# Fitting a minibinder to a winged helix protein

A helical surface that mixes exposed hydrophobic side chains with polar and charged ones poses a chemical problem: a binder must cover the greasy parts without leaving buried polar groups unpaired. Here that surface belonged to a winged helix DNA-binding domain protein from Brevibacillus, and the binder was a helical protein of 67 residues. All structures were modelled, and every verdict on binding is a prediction from those models rather than a measurement.

Target sequence: MKQSLAFLQSFWAINRITSKLTQLDAADAGLTLQQLAILHVIRFHPELKTLKQVTDRLLTAKSTLSISIDGLVTLGYLTREPSQDRRETILSLTPEGHKLSQTINNHSSAHHVMETALQSMDPEDVDTLLRLLKSLHTQLNSLKTGVH

Starting binder: GVLAMILILALAARMWRYIISTGSKEALALYNEFGDKVDEAIENEASDEEYMAIFKEYNEKFEEIVQ

Predicted starting complex, target first:
Amino acid sequence: MKQSLAFLQSFWAINRITSKLTQLDAADAGLTLQQLAILHVIRFHPELKTLKQVTDRLLTAKSTLSISIDGLVTLGYLTREPSQDRRETILSLTPEGHKLSQTINNHSSAHHVMETALQSMDPEDVDTLLRLLKSLHTQLNSLKTGVH
Amino acid sequence: GVLAMILILALAARMWRYIISTGSKEALALYNEFGDKVDEAIENEASDEEYMAIFKEYNEKFEEIVQ
Repeated sequence: MKQSLAFLQSFWAINRITSKLTQLDAADAGLTLQQLAILHVIRFHPELKTLKQVTDRLLTAKSTLSISIDGLVTLGYLTREPSQDRRETILSLTPEGHKLSQTINNHSSAHHVMETALQSMDPEDVDTLLRLLKSLHTQLNSLKTGVH
Repeated sequence: GVLAMILILALAARMWRYIISTGSKEALALYNEFGDKVDEAIENEASDEEYMAIFKEYNEKFEEIVQ
């Protein structure tokens, strides 16, 4: 088997596991993938206070984003409140939303499984792997943009 | 071959972005079915023709959802 095919199949396999783990994180939280993404944005970008700001960050959102936010409010993880001038809707994490987001961040299946797998490997091998992946990425970018 | 795997990876990326952007449960179900098919093909050392057939089938099904 060609090395290029073997690499692409390995890349697929790793990406597939990561996708499965992310879906498990959402399911364990009782959320859709879109809802998980919404909580992540609000947790890590507290400067984004309004519904419009969150929808703009997630881009390409249609009315389904509003439906997903309604679901998060119903589940008790977000609140909607009018701004002081009542022109905008303010989104805030509830105490339960904060707790859920912290639990997901600290005990993410995607993060935990990846971290555990790398920690079971020789640290020098992990460093070499990371260096070689960066080198491959650089080589691919150079060839994509052509010869200088 | 290499081309079929590149197309498969590209389709998976398009599906994932669409799922995150829209929250489509139908696209997510298709994505997982597609992923299972590719996983099985890799495990069984499928032919290049089999990989291309998987890509064509799921690309068509995904386009039906997106339309």

Each trial made substitutions in the working design, the best binder so far, and was compared with it.

## The polar contacts and the target's Trp12

The first trial, S21N+N32E, reduced predicted binding. The binder's Asn21 kept serine's hydrogen bonds to the target's Gln34 and Thr60, and Glu32 formed a salt bridge with the target's Arg16. However, the binder's Ala12 and Leu28 lost their packing against the target's Trp12 and Leu33, which may have outweighed the new charge pair.

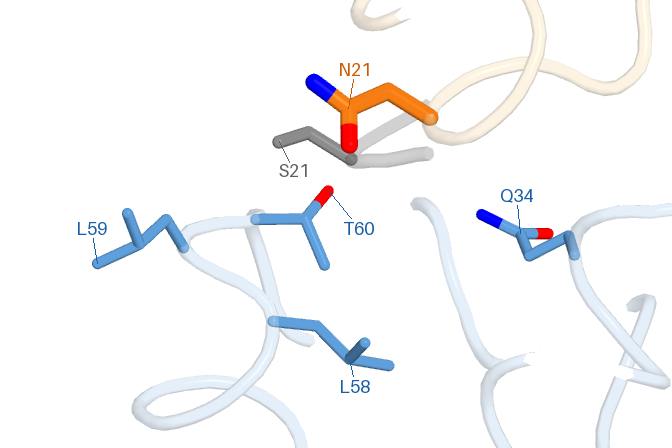
S21N beside the target's Gln34, Leu58, Leu59 and Thr60, with the old side chain gray, the new one orange and target residues blue. Dashes in these pictures mark polar contacts in a single prediction; the text counts only contacts that most of the models share.

With F34Y+V38E, predicted binding was greatly reduced, and no reliable complex emerged. Both original side chains, on the binder's second helix, had rested against the target's Trp12. A carboxylate beside that indole ring was plausibly costly, though the added tyrosine hydroxyl could have contributed.

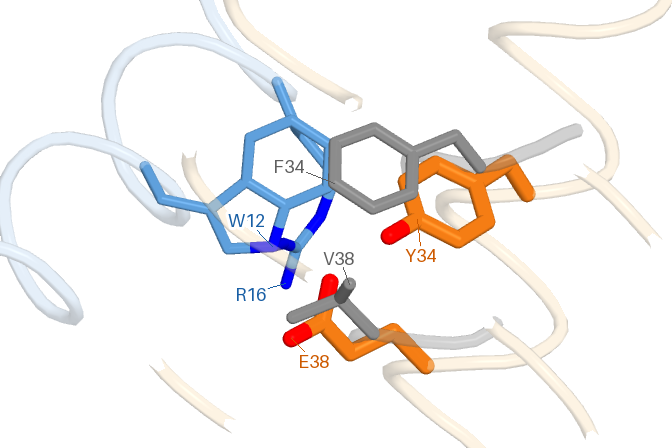
V38E and F34Y with the target's Trp12 and Arg16.

N32Q+I42T also reduced predicted binding sharply, leaving the binder's placement uncertain. Its Asn32 had hydrogen-bonded to the target's Arg16 and Gln23, while Ile42 lay against the target's Gln9 and Trp12. The longer amide may have fitted poorly, and threonine offered less hydrophobic cover.

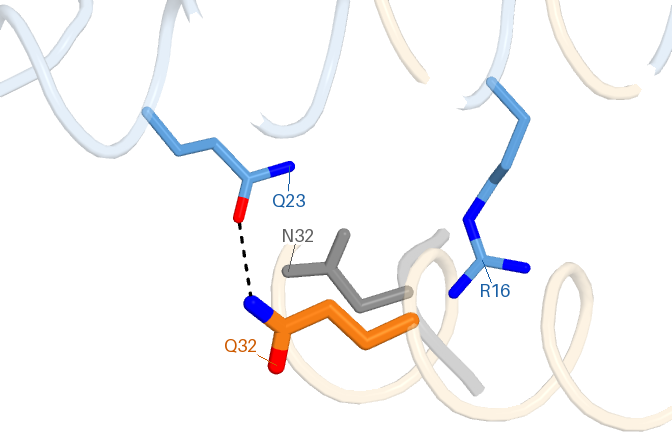
N32Q with the target's Arg16 and Gln23.

G1I+D39W brought a large reduction in predicted binding, again without a dependable model. The binder's Gly1 had only grazed the target's Leu5, but Asp39 had hydrogen-bonded to the target's Trp12 and paired with its Arg16 and Lys20. Replacing that compact acid with a bulky neutral ring seems the likelier cause.

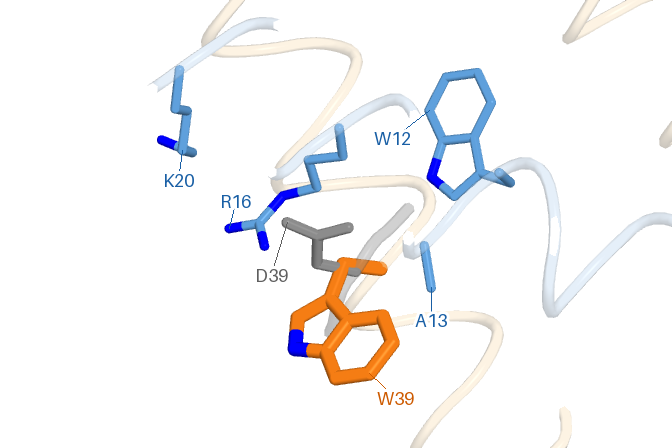
D39W among the target's Trp12, Ala13, Arg16 and Lys20.

## The target's Leu59 loop and the patch around Leu33

Predicted binding was improved by S21R+T22K, at the end of the binder's first helix. Arg21 gave up serine's side-chain bond to the target's Thr60, but made backbone hydrogen bonds with Gln34 and Thr60, and both packed against Leu59 and bonded to its backbone. Arginine suits such a loop, having a long hydrocarbon stem tipped with hydrogen-bond donors. The binder's Lys22 lost threonine's backbone bond to the target's Thr64, so the contacts point to Arg21 as the likelier contributor. Both substitutions entered the working design.

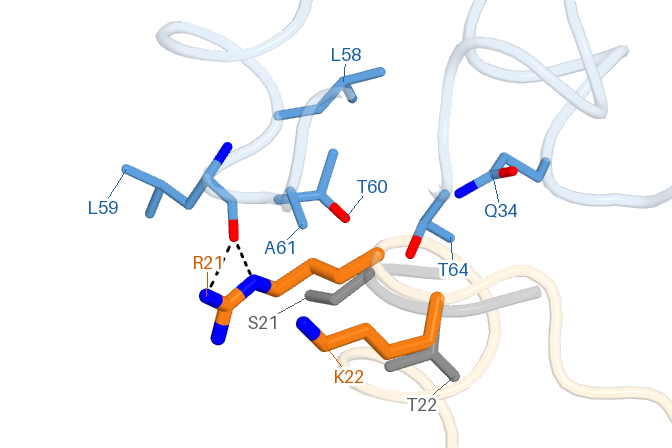
S21R and T22K with the target's Gln34, Leu58, Leu59, Thr60, Ala61 and Thr64.

L28E+Y51L improved predicted binding, and this pair was also carried forward. The binder's Leu28 had packed against the target's Gln23 and Leu33. Glutamate kept the Leu33 contact and hydrogen-bonded to Gln23, apparently suiting this boundary between polar and greasy surface. On the binder's third helix, Leu51 gave up tyrosine's hydrogen bond to the target's Gln9. New packing also appeared between the binder's Ile20 and the target's Ala37, and between the binder's Asp39 and the target's Arg16.

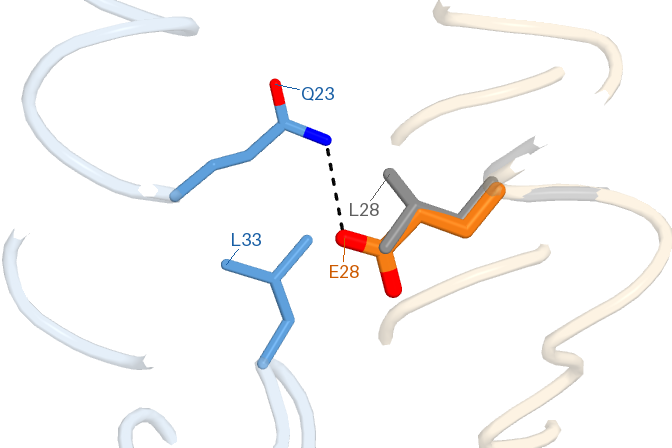
L28E with the target's Gln23 and Leu33.

For R21L+L51I, predicted binding was reduced. The binder's Leu21 packed against the target's Leu58 instead of Leu59, and its side chain had no donor for the Leu59 backbone. Ile51 made no lasting contact. The binder's Ile20 and Asp39 lost their recently gained packing, and renewed contacts with the target's Trp12 and Lys20 evidently did not compensate.

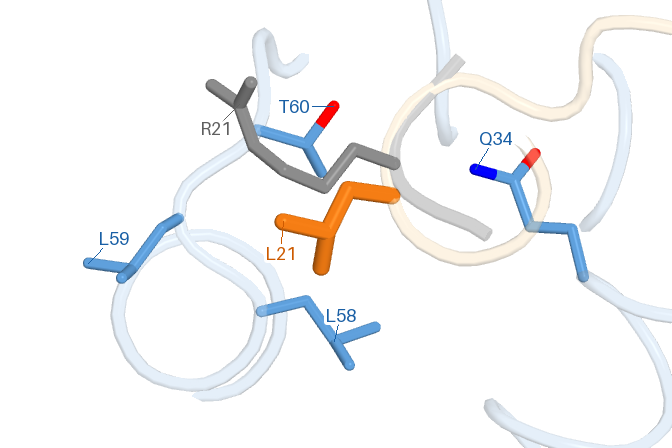
R21L with the target's Gln34, Leu58, Leu59 and Thr60.

R21N+K22T reduced predicted binding. The binder's Asn21 kept the backbone bonds and leaned on the target's Thr60, but lost both contacts with Leu59, probably for lack of reach. Thr22, like the lysine it replaced, touched the target only lightly.

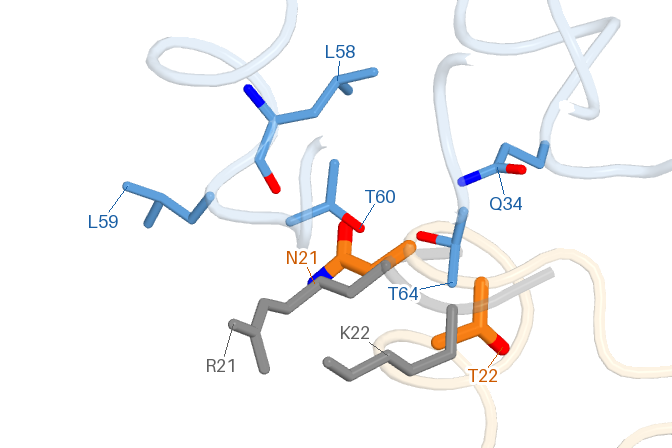
R21N and K22T with the target's Gln34, Leu58, Leu59, Thr60 and Thr64.

## Along the target's first helix and its neighbouring loop

Under V2T+E28K, predicted binding was reduced. The binder's Val2 had packed against the target's Ser4 and Leu5, which the more polar threonine merely brushed. Lys28 lost both the hydrogen bond to the target's Gln23 and the packing on Leu33. Either loss could have mattered.

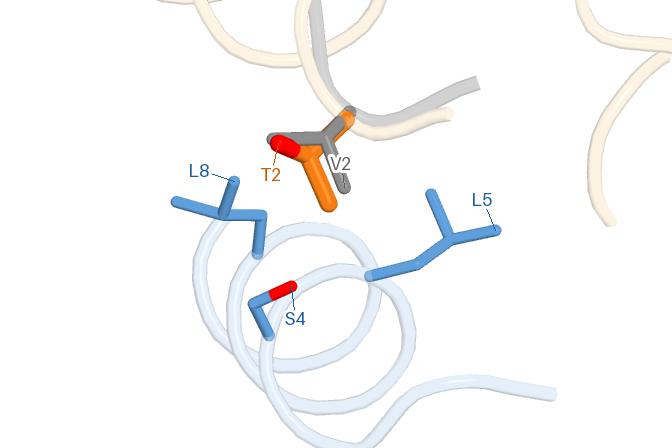
V2T with the target's Ser4, Leu5 and Leu8.

D36E+V38W reduced predicted binding considerably. The binder's Glu36 had aspartate's charge but lost its salt bridge to the target's Arg16. Trp38 still lay against the target's Trp12, yet the binder's Met5 and Ile6 lost contacts with the target's Leu5 and Leu8, and Asn32 lost its bond to Arg16. The larger ring may have wedged the helices apart.

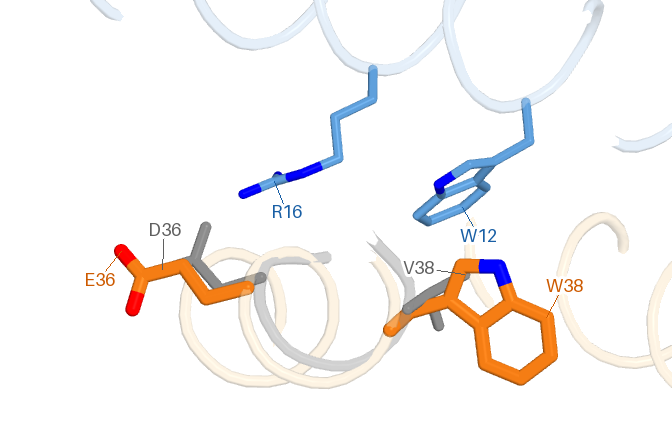
V38W and D36E with the target's Trp12 and Arg16.

The next trial, F34L+L51G, reduced predicted binding. Both binder positions had been only glancing contacts, with the target's Trp12 and Gln9 respectively, and neither replacement held a contact. The binder's Asn32 also lost its bond to the target's Arg16. Smaller side chains, especially glycine within a helix, may have loosened the binder's own fold.

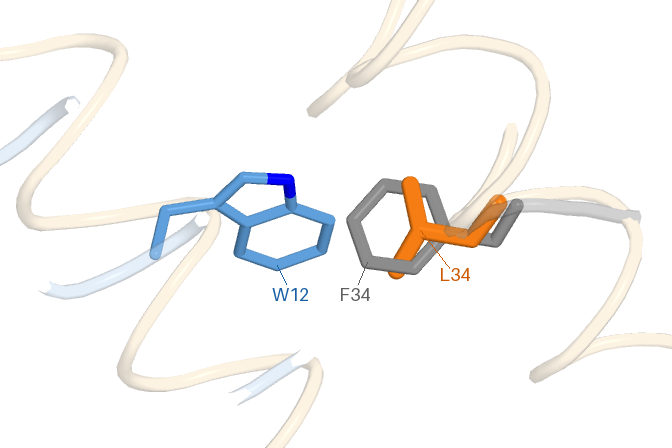
F34L with the target's Trp12.

Predicted binding was reduced with R21Q+I42H. The binder's Gln21 preserved arginine's hydrogen bonds, including the one to the target's Leu59 backbone, but not its packing on Leu59. His42 kept contact with the target's Trp12 but not Gln9. Lost packing at either site may explain the result, despite a regained salt bridge from the binder's Asp39 to the target's Lys20.

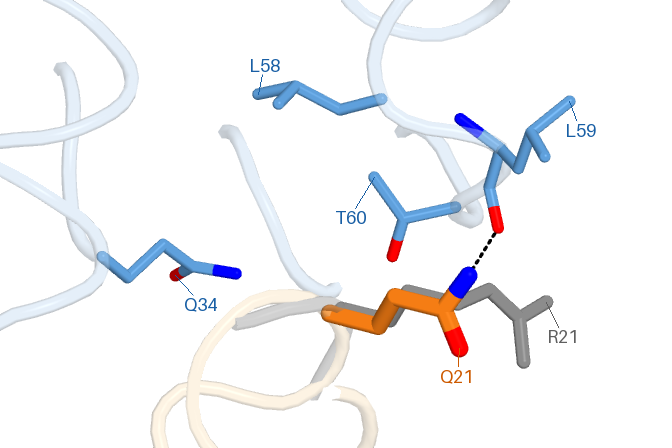
R21Q with the target's Gln34, Leu58, Leu59 and Thr60.

R21A+N32E produced a steep reduction in predicted binding. The binder's Ala21 retained only the backbone bonds to the target's Gln34 and Thr60, leaving Leu59 without its partner. Glu32 kept asparagine's hydrogen bonds and this time formed no salt bridge. The contacts do not fully explain the size of the drop.

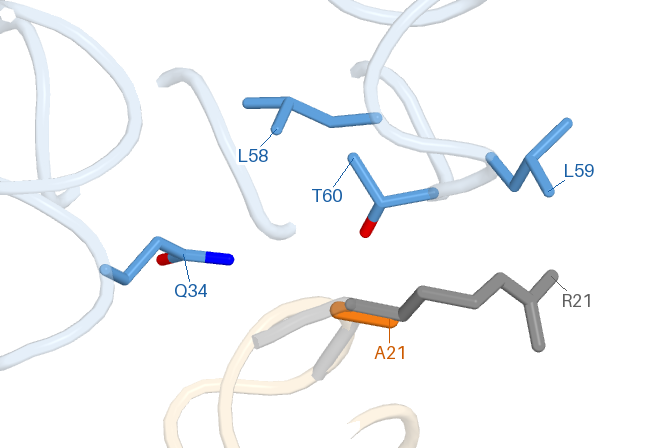
R21A with the target's Gln34, Leu58, Leu59 and Thr60.

## The centre of the site, from the target's Trp12 to Gln23

W16F+D39E left predicted binding much reduced. The binder's Trp16 had spanned the target's Ser19, Thr22, Gln23 and Leu33, whereas the smaller phenylalanine reached only Leu33. Glu39 packed against the target's Trp12 but lost aspartate's hydrogen bond to it and the salt bridge to Arg16. The binder's Ile8 and Ala12 also came away from Trp12. Both chemically conservative swaps thus seemed to spoil a close fit.

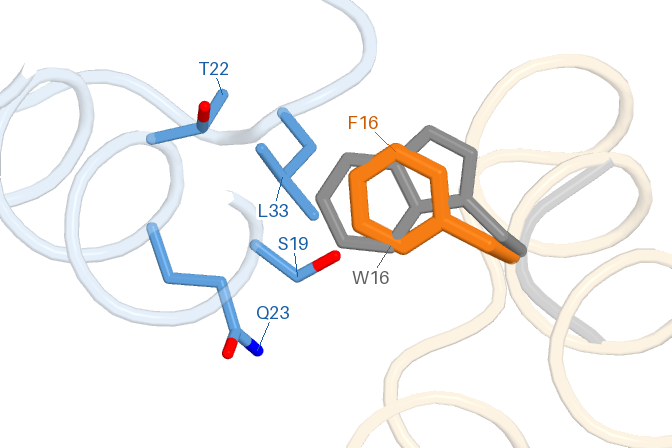
W16F with the target's Ser19, Thr22, Gln23 and Leu33.

After W16Q+E28Q, predicted binding was strongly reduced, and the binder shifted on the target. Its Gln16 only skimmed the target's Asn15 and Ser19. Gln28 still hydrogen-bonded to the target's Gln23, but neither new residue packed against Leu33. Losing the broad indole surface probably contributed, as it may have with phenylalanine.

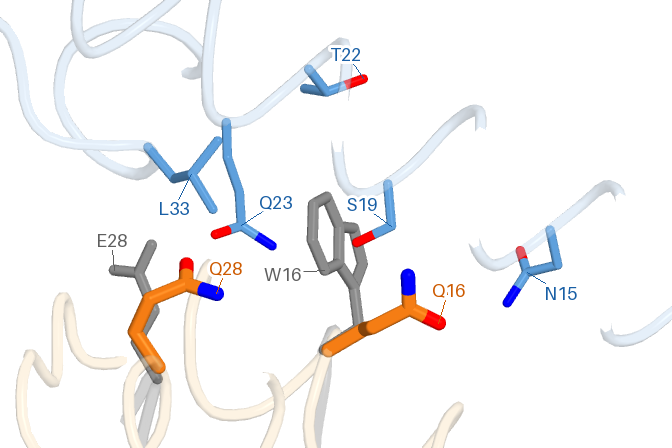
W16Q and E28Q with the target's Asn15, Ser19, Thr22, Gln23 and Leu33.

K22T+G35Q reduced predicted binding substantially. The binder's position 22 made the same faint contacts as before. Gln35 packed against the target's Trp12 and Arg16, where glycine had hardly touched, but the binder's Asn32 lost its bond to Arg16 and Glu28 left the target's Leu33. The added side chain may have crowded a spot where the helices approach closely.

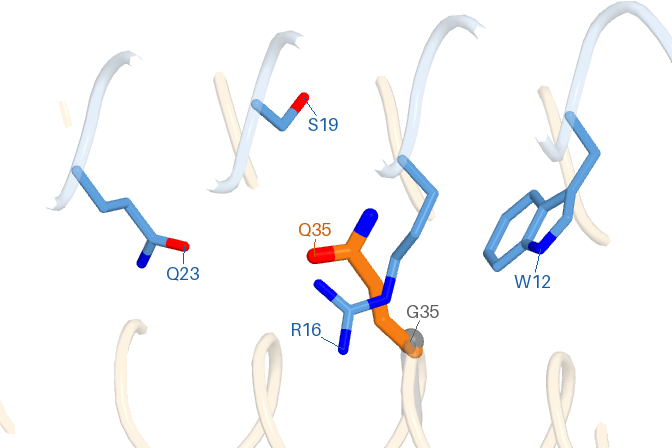
G35Q with the target's Trp12, Arg16, Ser19 and Gln23.

## What this target wants from a binder

The best design carried S21R+T22K+L28E+Y51L. Its interface was modelled with confidence, and its predicted binding was greatly improved over the start.

Final binder: GVLAMILILALAARMWRYIIRKGSKEAEALYNEFGDKVDEAIENEASDEELMAIFKEYNEKFEEIVQ

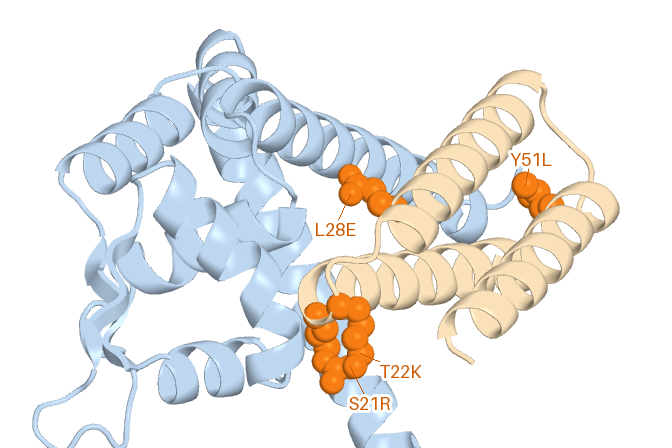
The final complex, with the target pale blue, the binder pale orange and side chains that differ from the start as orange spheres.

Because substitutions came in pairs, preferences at single positions remain inferences. The predictions favored a hydrophobic face, formed by the binder's Val2, Met5, Ile6, Ile8, Leu9, Ala12, Val38 and Ile42, against the target's Leu5, Leu8, Phe11 and Trp12. They also favored a broad aromatic at binder position 16, where tryptophan joined Ile19 and Ile20 in covering the target's Leu33.

Among the polar contacts, the models preferred short acids at binder positions 36 and 39 for the target's Arg16, and Glu28 and Asn32 for its Gln23, with the binder's Tyr31 bonding to the target's Ser19. Position 21 did best with arginine, the only residue tried that both packed against the target's Leu59 and bonded to its backbone.

The predictions argued against added bulk at binder positions 35, 38 and 39, a charge at 38, longer acids at 36 and 39, and smaller side chains at 16 and 21. A new contact was no guarantee of better predicted binding, particularly when established ones were lost nearby.